The target is ferredoxin from candidate phyla bacteria.

Target sequence: MAEDNKQEVRKADSKFSKVEIDQSLCIGAASCVAVAPDMFELNAENKAYVKNQNGADDDTVMLAAKSCPVLAIKVYGRDGKQMFPE

Starting nanobody, numbered sequentially along the chain: EVQLLESGGGEVQPGGSLRLSCAASGFTLSDHYMSWYRQAPGKQREWVSVILPDGLTVYAESVKGRFTISRDNAKNTLYLQMSSLRAEDTAVYYCARVAGRYVRRAKISWGQGTLVTVKP

This is the structural model for those sequences.
Amino acid sequence: MAEDNKQEVRKADSKFSKVEIDQSLCIGAASCVAVAPDMFELNAENKAYVKNQNGADDDTVMLAAKSCPVLAIKVYGRDGKQMFPE
Amino acid sequence: EVQLLESGGGEVQPGGSLRLSCAASGFTLSDHYMSWYRQAPGKQREWVSVILPDGLTVYAESVKGRFTISRDNAKNTLYLQMSSLRAEDTAVYYCARVAGRYVRRAKISWGQGTLVTVKP
């Protein structure tokens, strides 16, 4: 199914509009999948992707993002600006 | 020379506790992302926990509330306190450090591992 690429936004009550993963940076450390398994998954190339934008609350999203040693997880605010990494 | 030496593994009953240690040499442990990983027989290595230089700790959902990562900077040693152990925690546990300053050149340095067996 192609819907994974089309679930693009977090619910309106989240501080964040969207979470993205820069797969060019991803080294397969898998911390985000381990922290938030309902939100992140590894593909066949051992790269993380967001499978469900609403699979984790805001605090868990930030812990997942901070746990990545290569800072591949990008977190965007409601104004569209990247809030993490700063 | 960077070295990571894990110890403290062994057999334990379900519900029991163990404390793993990782003695680090060749670098200052508190300057790096320091992680625990584990690998069960026949499974891929999975991330367990990290402690960041600023002291923030983050855990896999499967171990949150049961495991505690910590460090002793004077001993240059990383710890994993495991409690409420379950059969699914049986694995070889590895200490890990992310080496390198640039994202595309980051590499993970591994210890040799210590076996934890939770008896059925």

Every structure and every change in binding described here is a computational prediction, with no measurement to confirm it.

Problem: The first round makes L56->F/Y102->R in the nanobody. L56, in CDR2, rests against the target's L63 and K66, while Y102, in CDR3, has no lasting contact with the target. Does the variant gain or lose predicted affinity?

Solution: It gains predicted affinity and becomes the running best. F56 meets the same target residues as the leucine, and R102 stays free of the target. The ring may cover L63 and the hydrocarbon stem of K66 well, but the contacts don't reveal which mutation helps.

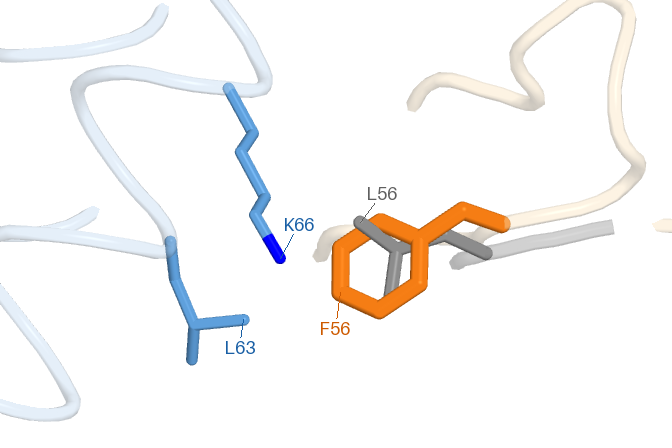
L56->F beside target L63 and K66, with the old side chain in gray, the new one in orange and the target's residues in blue. Here and below, any dashes link polar atoms that lie close in one sampled model; the text follows the consensus of the predictions, so the two can differ.

Problem: Next comes V58->F/V98->W. V58, in CDR2, sits against target L63 and S67, and V98, in CDR3, touches target P69. For predicted binding, is this an upgrade or a downgrade?

Solution: A large predicted downgrade, so both valines stay. The variant cannot be placed on the target with confidence. Two small side chains have become bulky aromatics, which makes crowding at either site a plausible cause.

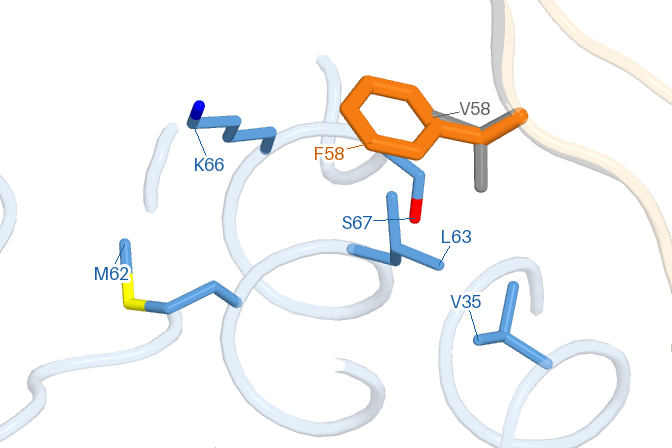
V58->F, overlaid on the earlier design's pose, among target V35, M62, L63, K66 and S67.

Problem: How is modelled binding affected by F56->W/A106->L? F56 lies against target L63 and K66, and A106, in CDR3, meets target I27.

Solution: Very negatively in the prediction, and the running best stands. No reliable binding arrangement emerges. Both mutations add bulk where the nanobody already touches the target, so either may exceed the room available.

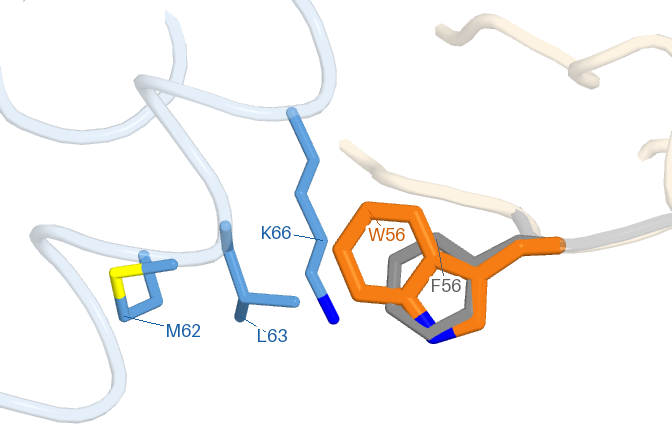
F56->W, overlaid on the earlier design's pose, near target M62, L63 and K66.

Problem: F56->I/V103->I replaces the ring on target L63 and K66, along with a CDR3 valine that only grazes target V70. Does predicted affinity rise or fall?

Solution: Predicted affinity falls sharply, and neither mutation is kept. The complex is too uncertain to read contacts from. Isoleucine branches next to the backbone and may fit position 56 less well than leucine or phenylalanine, though the added carbon at 103 could also matter.

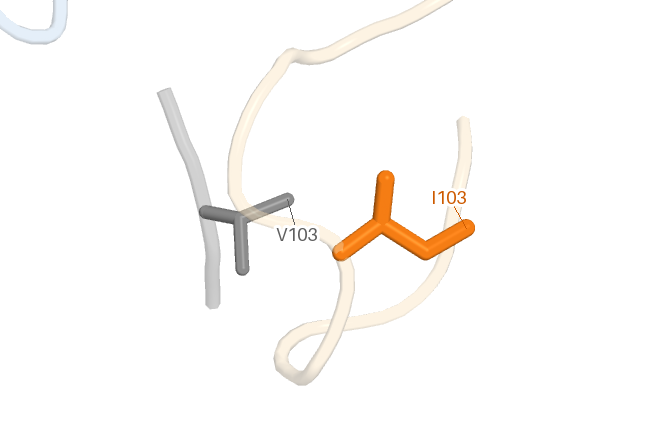
V103->I, overlaid on the earlier design's pose, with no target residue close enough to draw.

Problem: This round tries Y33->V/V58->F/A106->I. Y33, in CDR1, hydrogen bonds to the backbone of target K66 and leans on target P69. V58 touches the target's L63 and S67, and A106 its I27. Is the variant a predicted upgrade or downgrade?

Solution: A steep predicted downgrade, with no dependable placement on the target, so it is dropped. Valine has neither the hydroxyl nor the ring of tyrosine. That loss could be enough, but V58->F also appeared in an earlier poor variant, and the three effects can't be separated.

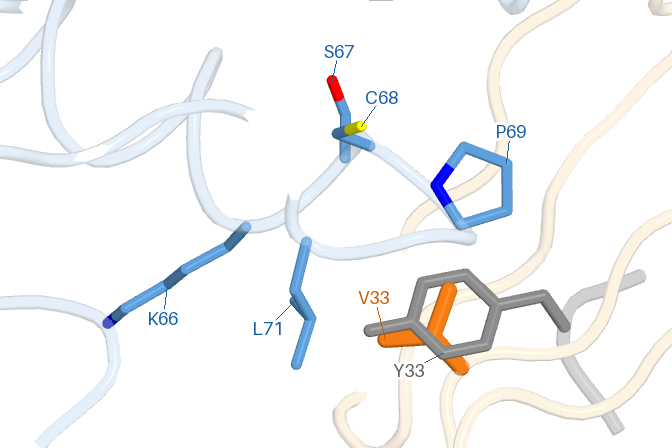
Y33->V beside target K66, S67, C68, P69 and L71.

Problem: What does Y33->L/I108->V do to computed binding? Y33 bonds to the target's K66 backbone and touches its P69, while I108, in CDR3, rests on target I27.

Solution: Computed binding suffers badly, and the running best is unchanged. There is no trustworthy structure to inspect. Leucine's side chain cannot hydrogen bond, and valine shortens the reach toward target I27, so both sites may lose their grip.

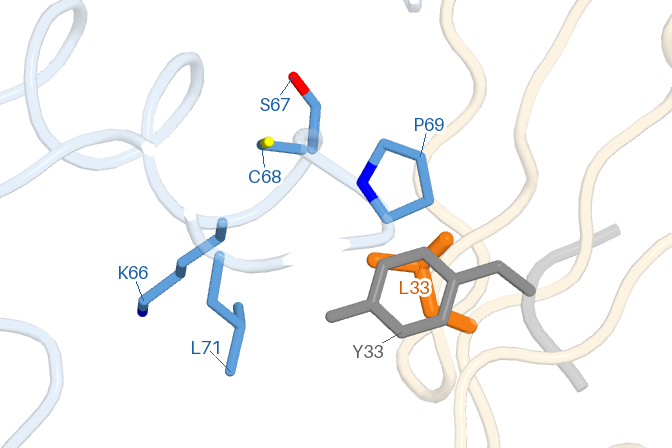
Y33->L with target residues K66 through P69 and L71.

Problem: Y33->F/V58->E/Y59->F alters the tyrosine bonded to target K66, the valine against target L63 and S67, and a CDR2 tyrosine that brushes target V35. Is affinity predicted to be gained or lost?

Solution: A great deal of predicted affinity is lost, and the variant, whose position on the target is unresolved, is set aside. Phenylalanine removes the bonding hydroxyl at 33, and glutamate would put a charge beside the target's nonpolar L63. Either could be costly.

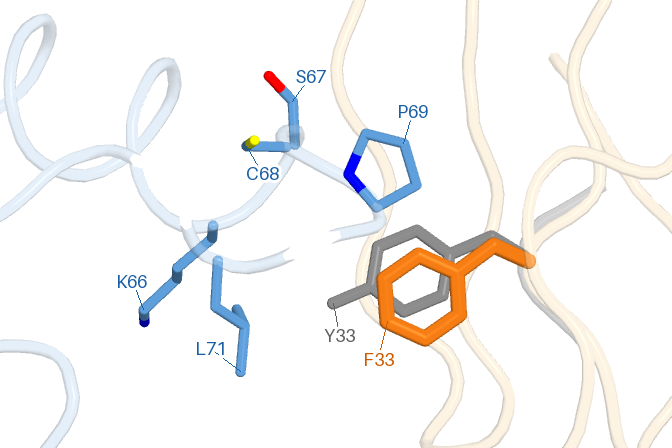
Y33->F, overlaid on the earlier design's pose, beside target K66, S67, C68, P69 and L71.

Problem: F56->R/V58->I changes two CDR2 residues that share target L63, with F56 also touching the target's K66 and V58 its S67. For modelled binding, upgrade or downgrade?

Solution: A major downgrade in the model, so F56 and V58 remain. No convincing complex forms. Arginine would bring positive charge near target K66, and even isoleucine's extra carbon might crowd position 58, but both explanations are inferences.

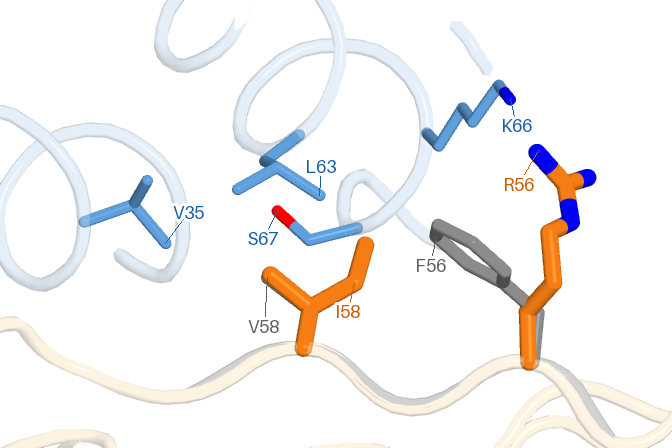
F56->R/V58->I, overlaid on the earlier design's pose, near target V35, L63, K66 and S67.

Problem: How does predicted binding respond to Y59->L/V98->F/R104->H? Y59 skims target V35, V98 touches target P69, and R104, in CDR3, lies against target L25.

Solution: Positively. Predicted binding improves, and all three mutations join the running best. F98 keeps target P69 and extends to the target's I27 and A29. L59 still only skims the surface, and H104 has no steady contact. The likeliest reason for the gain is that the new ring spans a nonpolar patch too wide for valine, although this round doesn't isolate it.

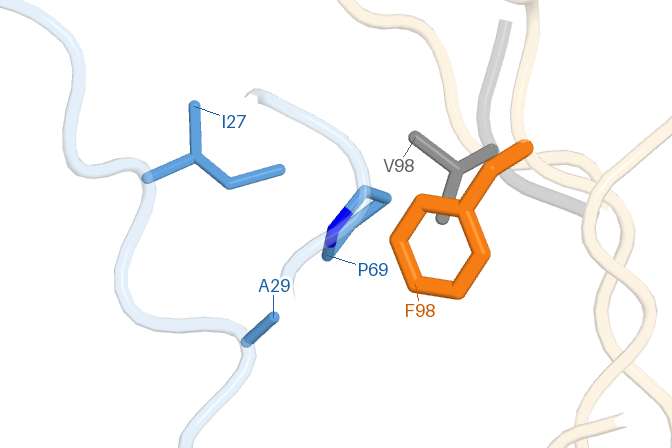
V98->F with target I27, A29 and P69.

Problem: Now consider Y33->F/R101->V. Y33 still bonds to the target's K66 backbone and rests on its P69, while R101, in CDR3, has no stable partner on the target. Does the variant gain or lose computed affinity?

Solution: It loses computed affinity and is not kept. F33 stays on target P69, but the hydrogen bond is gone. V101 now touches that proline too, I108 picks up target I27, and the nanobody's E61 loses touch with target P37. The added nonpolar contact apparently fails to repay the loss of the hydroxyl.

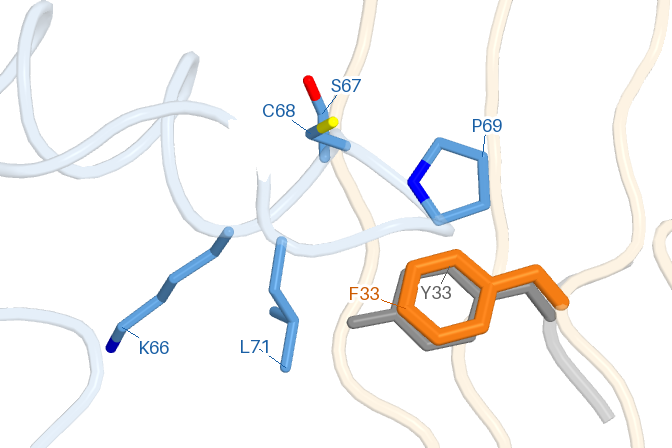
Y33->F next to target K66, S67, C68, P69 and L71.

Problem: Y33->W/R101->M changes the same pair, the tyrosine on target K66 and P69 and the unengaged arginine. Should we expect a binding upgrade or a downgrade?

Solution: A large predicted downgrade, leaving the running best in place. W33 spreads across target K66, S67, C68 and P69 without the backbone hydrogen bond, and M101 reaches target P69. This suggests that broad coverage at 33 is no substitute for a well-placed polar group, though methionine may share the blame.

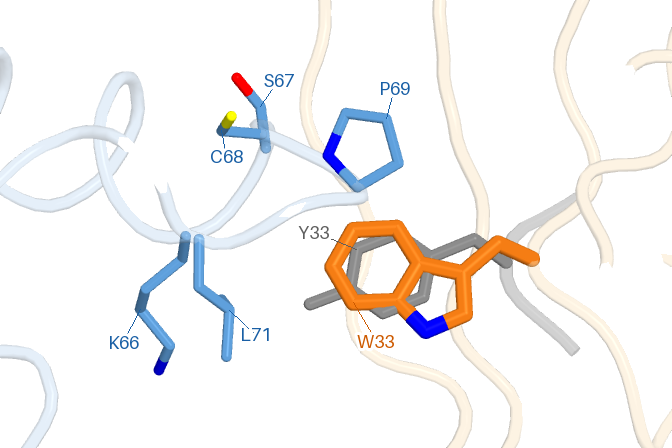
Y33->W alongside target residues K66 through P69 and L71.

Problem: How is computed binding affected by Y33->H/F56->L? Y33 holds the target's K66 backbone and touches its P69, and F56 covers target L63 and K66.

Solution: The computed effect is strongly negative, and the variant is discarded. Yet H33 keeps both the hydrogen bond and the proline contact, L56 keeps the ring's partners, and the nanobody's L52 gains contact with target K66. The contacts don't explain this result.

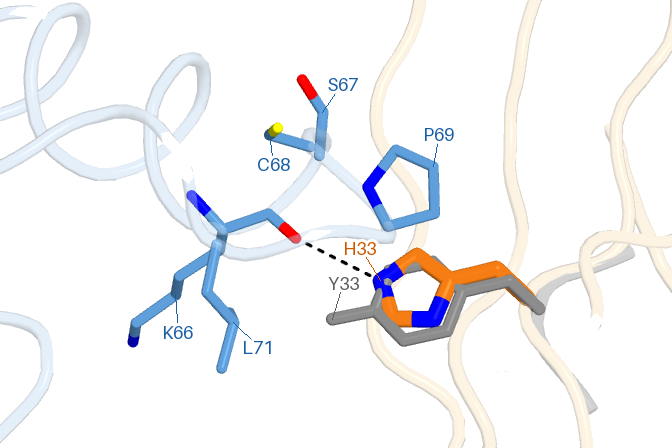
Y33->H near target K66, S67, C68, P69 and L71.

Problem: F56->L/R101->P swaps the ring on target L63 and K66 for leucine, and an arginine with no steady target contact for proline. Does predicted affinity go up or down?

Solution: Predicted affinity goes up, making this the running best. L56 touches only target K66, and P101 grazes target P69. Target S67 gains contact with the nanobody's Y33 and loses it with framework residue W47. Proline may steady CDR3 in a useful shape, though its effect isn't isolated. Since leucine at 56 is acceptable here, histidine looks the likelier culprit in the previous round.

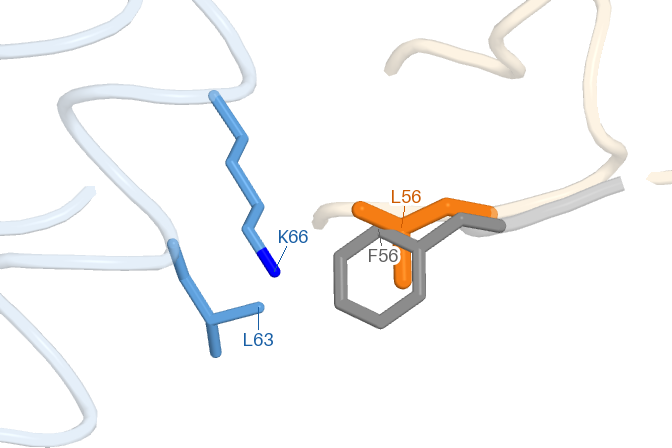
F56->L beside target L63 and K66.

Problem: This round makes V50->H/F98->M/P101->D. V50, in CDR2, meets target S67, F98 spans target I27, A29 and P69, and P101 lightly touches that same proline. Is it an upgrade or a downgrade for predicted binding?

Solution: A severe predicted downgrade, and nothing carries forward. With no credible complex, the reasons are guesses. Histidine may be too large or polar for position 50, methionine lacks the flat face of the ring, and aspartate adds charge while removing proline's restraint on the loop.

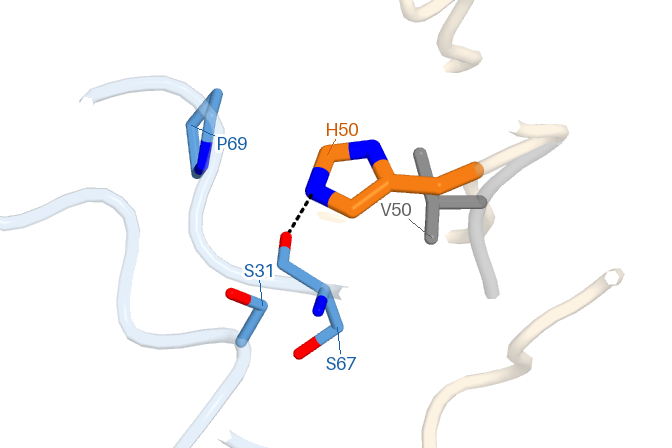
V50->H among target S31, S67 and P69.

Problem: What happens to modelled binding with Y33->F/L59->F/F98->V? Y33 bonds to the target's K66 backbone and lies along its S67, C68 and P69. L59 brushes target V35, and F98 covers target I27, A29 and P69.

Solution: Modelled binding becomes much weaker, so the running best holds. F33 and V98 each retain only target P69, while F59 remains a marginal contact. Losing the hydrogen bond together with the reach to target I27 and A29 probably accounts for the drop.

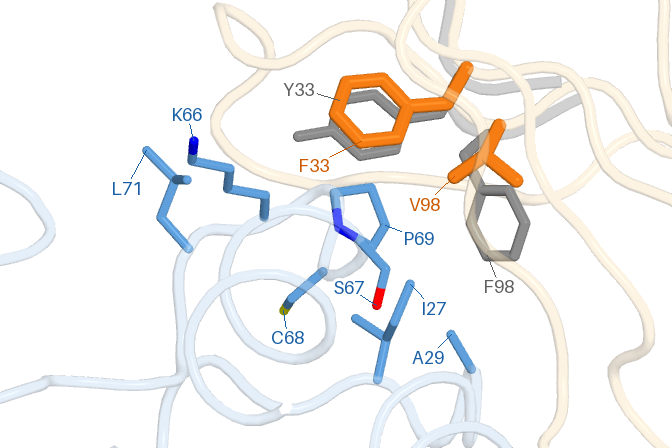
Y33->F/F98->V with target I27, A29, K66 through P69 and L71.

Problem: Next is L56->Y/A106->F/I108->Y. L56 touches target K66, A106 just reaches target I27 and V70, and I108 sits on target I27. Does the variant gain or lose predicted affinity?

Solution: It loses predicted affinity by a wide margin and is dropped. Y56 meets target L63 and K66, but F106 finds no steady contact, and Y108 trades target I27 for a faint touch on target A29 and P69. F98 also loses target A29. The new CDR3 rings may disturb the packing that smaller residues allowed.

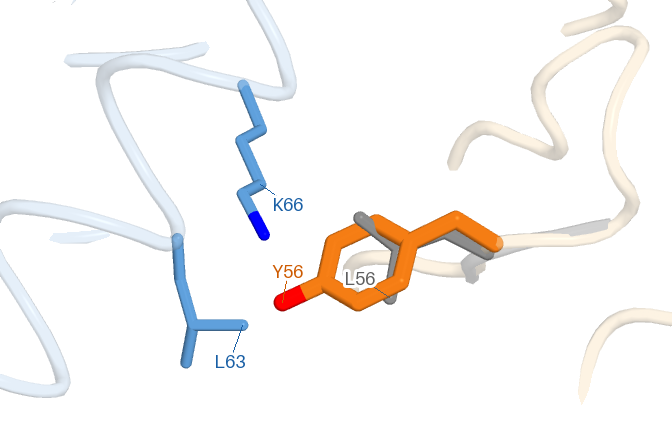
L56->Y next to target L63 and K66.

Problem: Y33->Q/F98->I replaces the tyrosine lying along target K66 through P69 and the phenylalanine over target I27, A29 and P69. For computed binding, is that an upgrade or a downgrade?

Solution: A large computed downgrade, so both aromatics stay. Q33 only skims its stretch of the target and makes no backbone hydrogen bond. I98 reaches target P69 alone, although W47 regains target S67. Flexible glutamine and shorter isoleucine seem unable to fill the space the rings occupied.

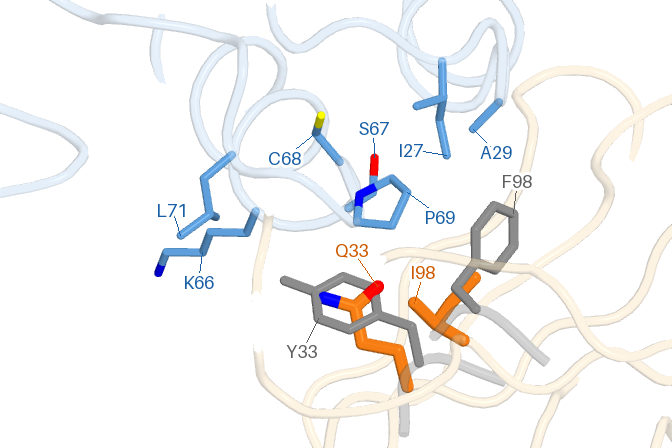
Y33->Q/F98->I among target I27, A29, K66 through P69 and L71.

Problem: How is predicted binding affected by Y33->S/F98->V/P101->R? Y33 supplies the bond to the target's K66 backbone, F98 rests on target I27, A29 and P69, and P101 makes slight contact with target P69.

Solution: Very negatively, according to the prediction, and the running best is retained. The nanobody has no well-defined placement. Serine has a hydroxyl but is probably too short to deliver it where tyrosine does, and the other two mutations undo parts of earlier improvements.

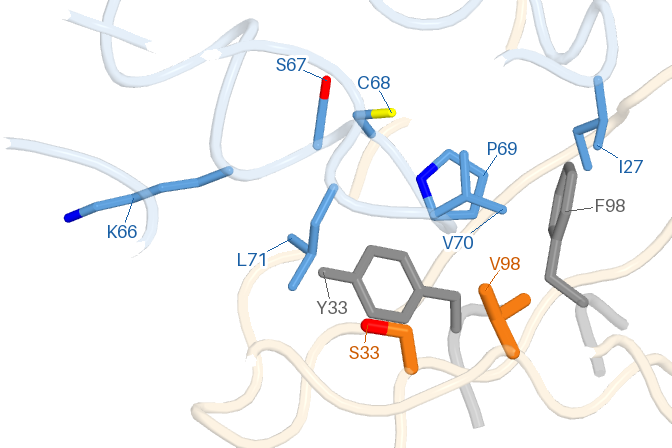
Y33->S/F98->V with target I27 and K66 through L71.

The best design overall is the one from the F56->L/R101->P round. It differs from the start by Y59->L/V98->F/R101->P/Y102->R/R104->H, with position 56 back at leucine. It is predicted to bind far better than the start, and its modelled interface is moderately confident.

Final sequence: EVQLLESGGGEVQPGGSLRLSCAASGFTLSDHYMSWYRQAPGKQREWVSVILPDGLTVLAESVKGRFTISRDNAKNTLYLQMSSLRAEDTAVYYCARFAGPRVHRAKISWGQGTLVTVKP

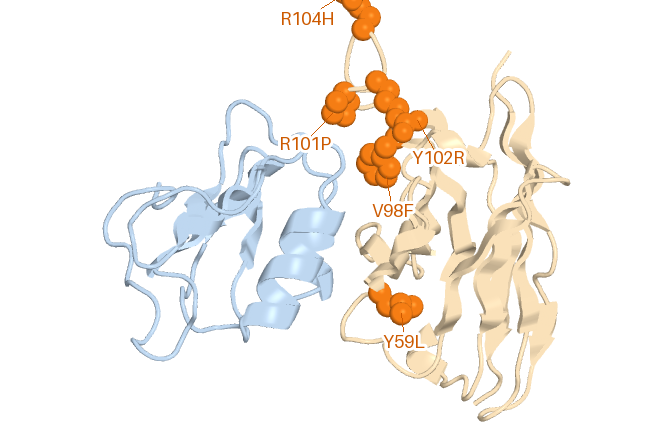
The whole final complex, with the target in pale blue, the nanobody in pale orange and the side chains that differ from the start as orange spheres.

So what does this ferredoxin want from a binder? The predictions favor tyrosine at nanobody position 33, where it bonds to the target's K66 backbone and lies along its S67, C68 and P69. Every variant that replaced it fared worse, though each carried other mutations too. They also favor phenylalanine at 98, bridging the target's nonpolar loop residues I27, A29 and P69, and possibly proline at 101.

Around those rings, the predictions favor modest nonpolar side chains: valine at 50 and 58 against the target helix bearing L63 and S67, leucine or phenylalanine at 56, and alanine at 106 and isoleucine at 108 near target I27. The framework carries part of the modelled interface as well. Y37 bonds to the backbone of target A29, W47 covers target A30, S31, A34 and V35, and A60 and E61 meet target A34, the latter through a backbone hydrogen bond. These four were never varied, so their preferences are untested.

The predictions argue against losing the tyrosine at 33, shrinking the side chain at 98, and adding bulk or charge at 50 and 58 or bulk at 106 and 108. These warnings come from combined mutations, so they are firmest at 33, 58, 98 and 106, where several variants agree.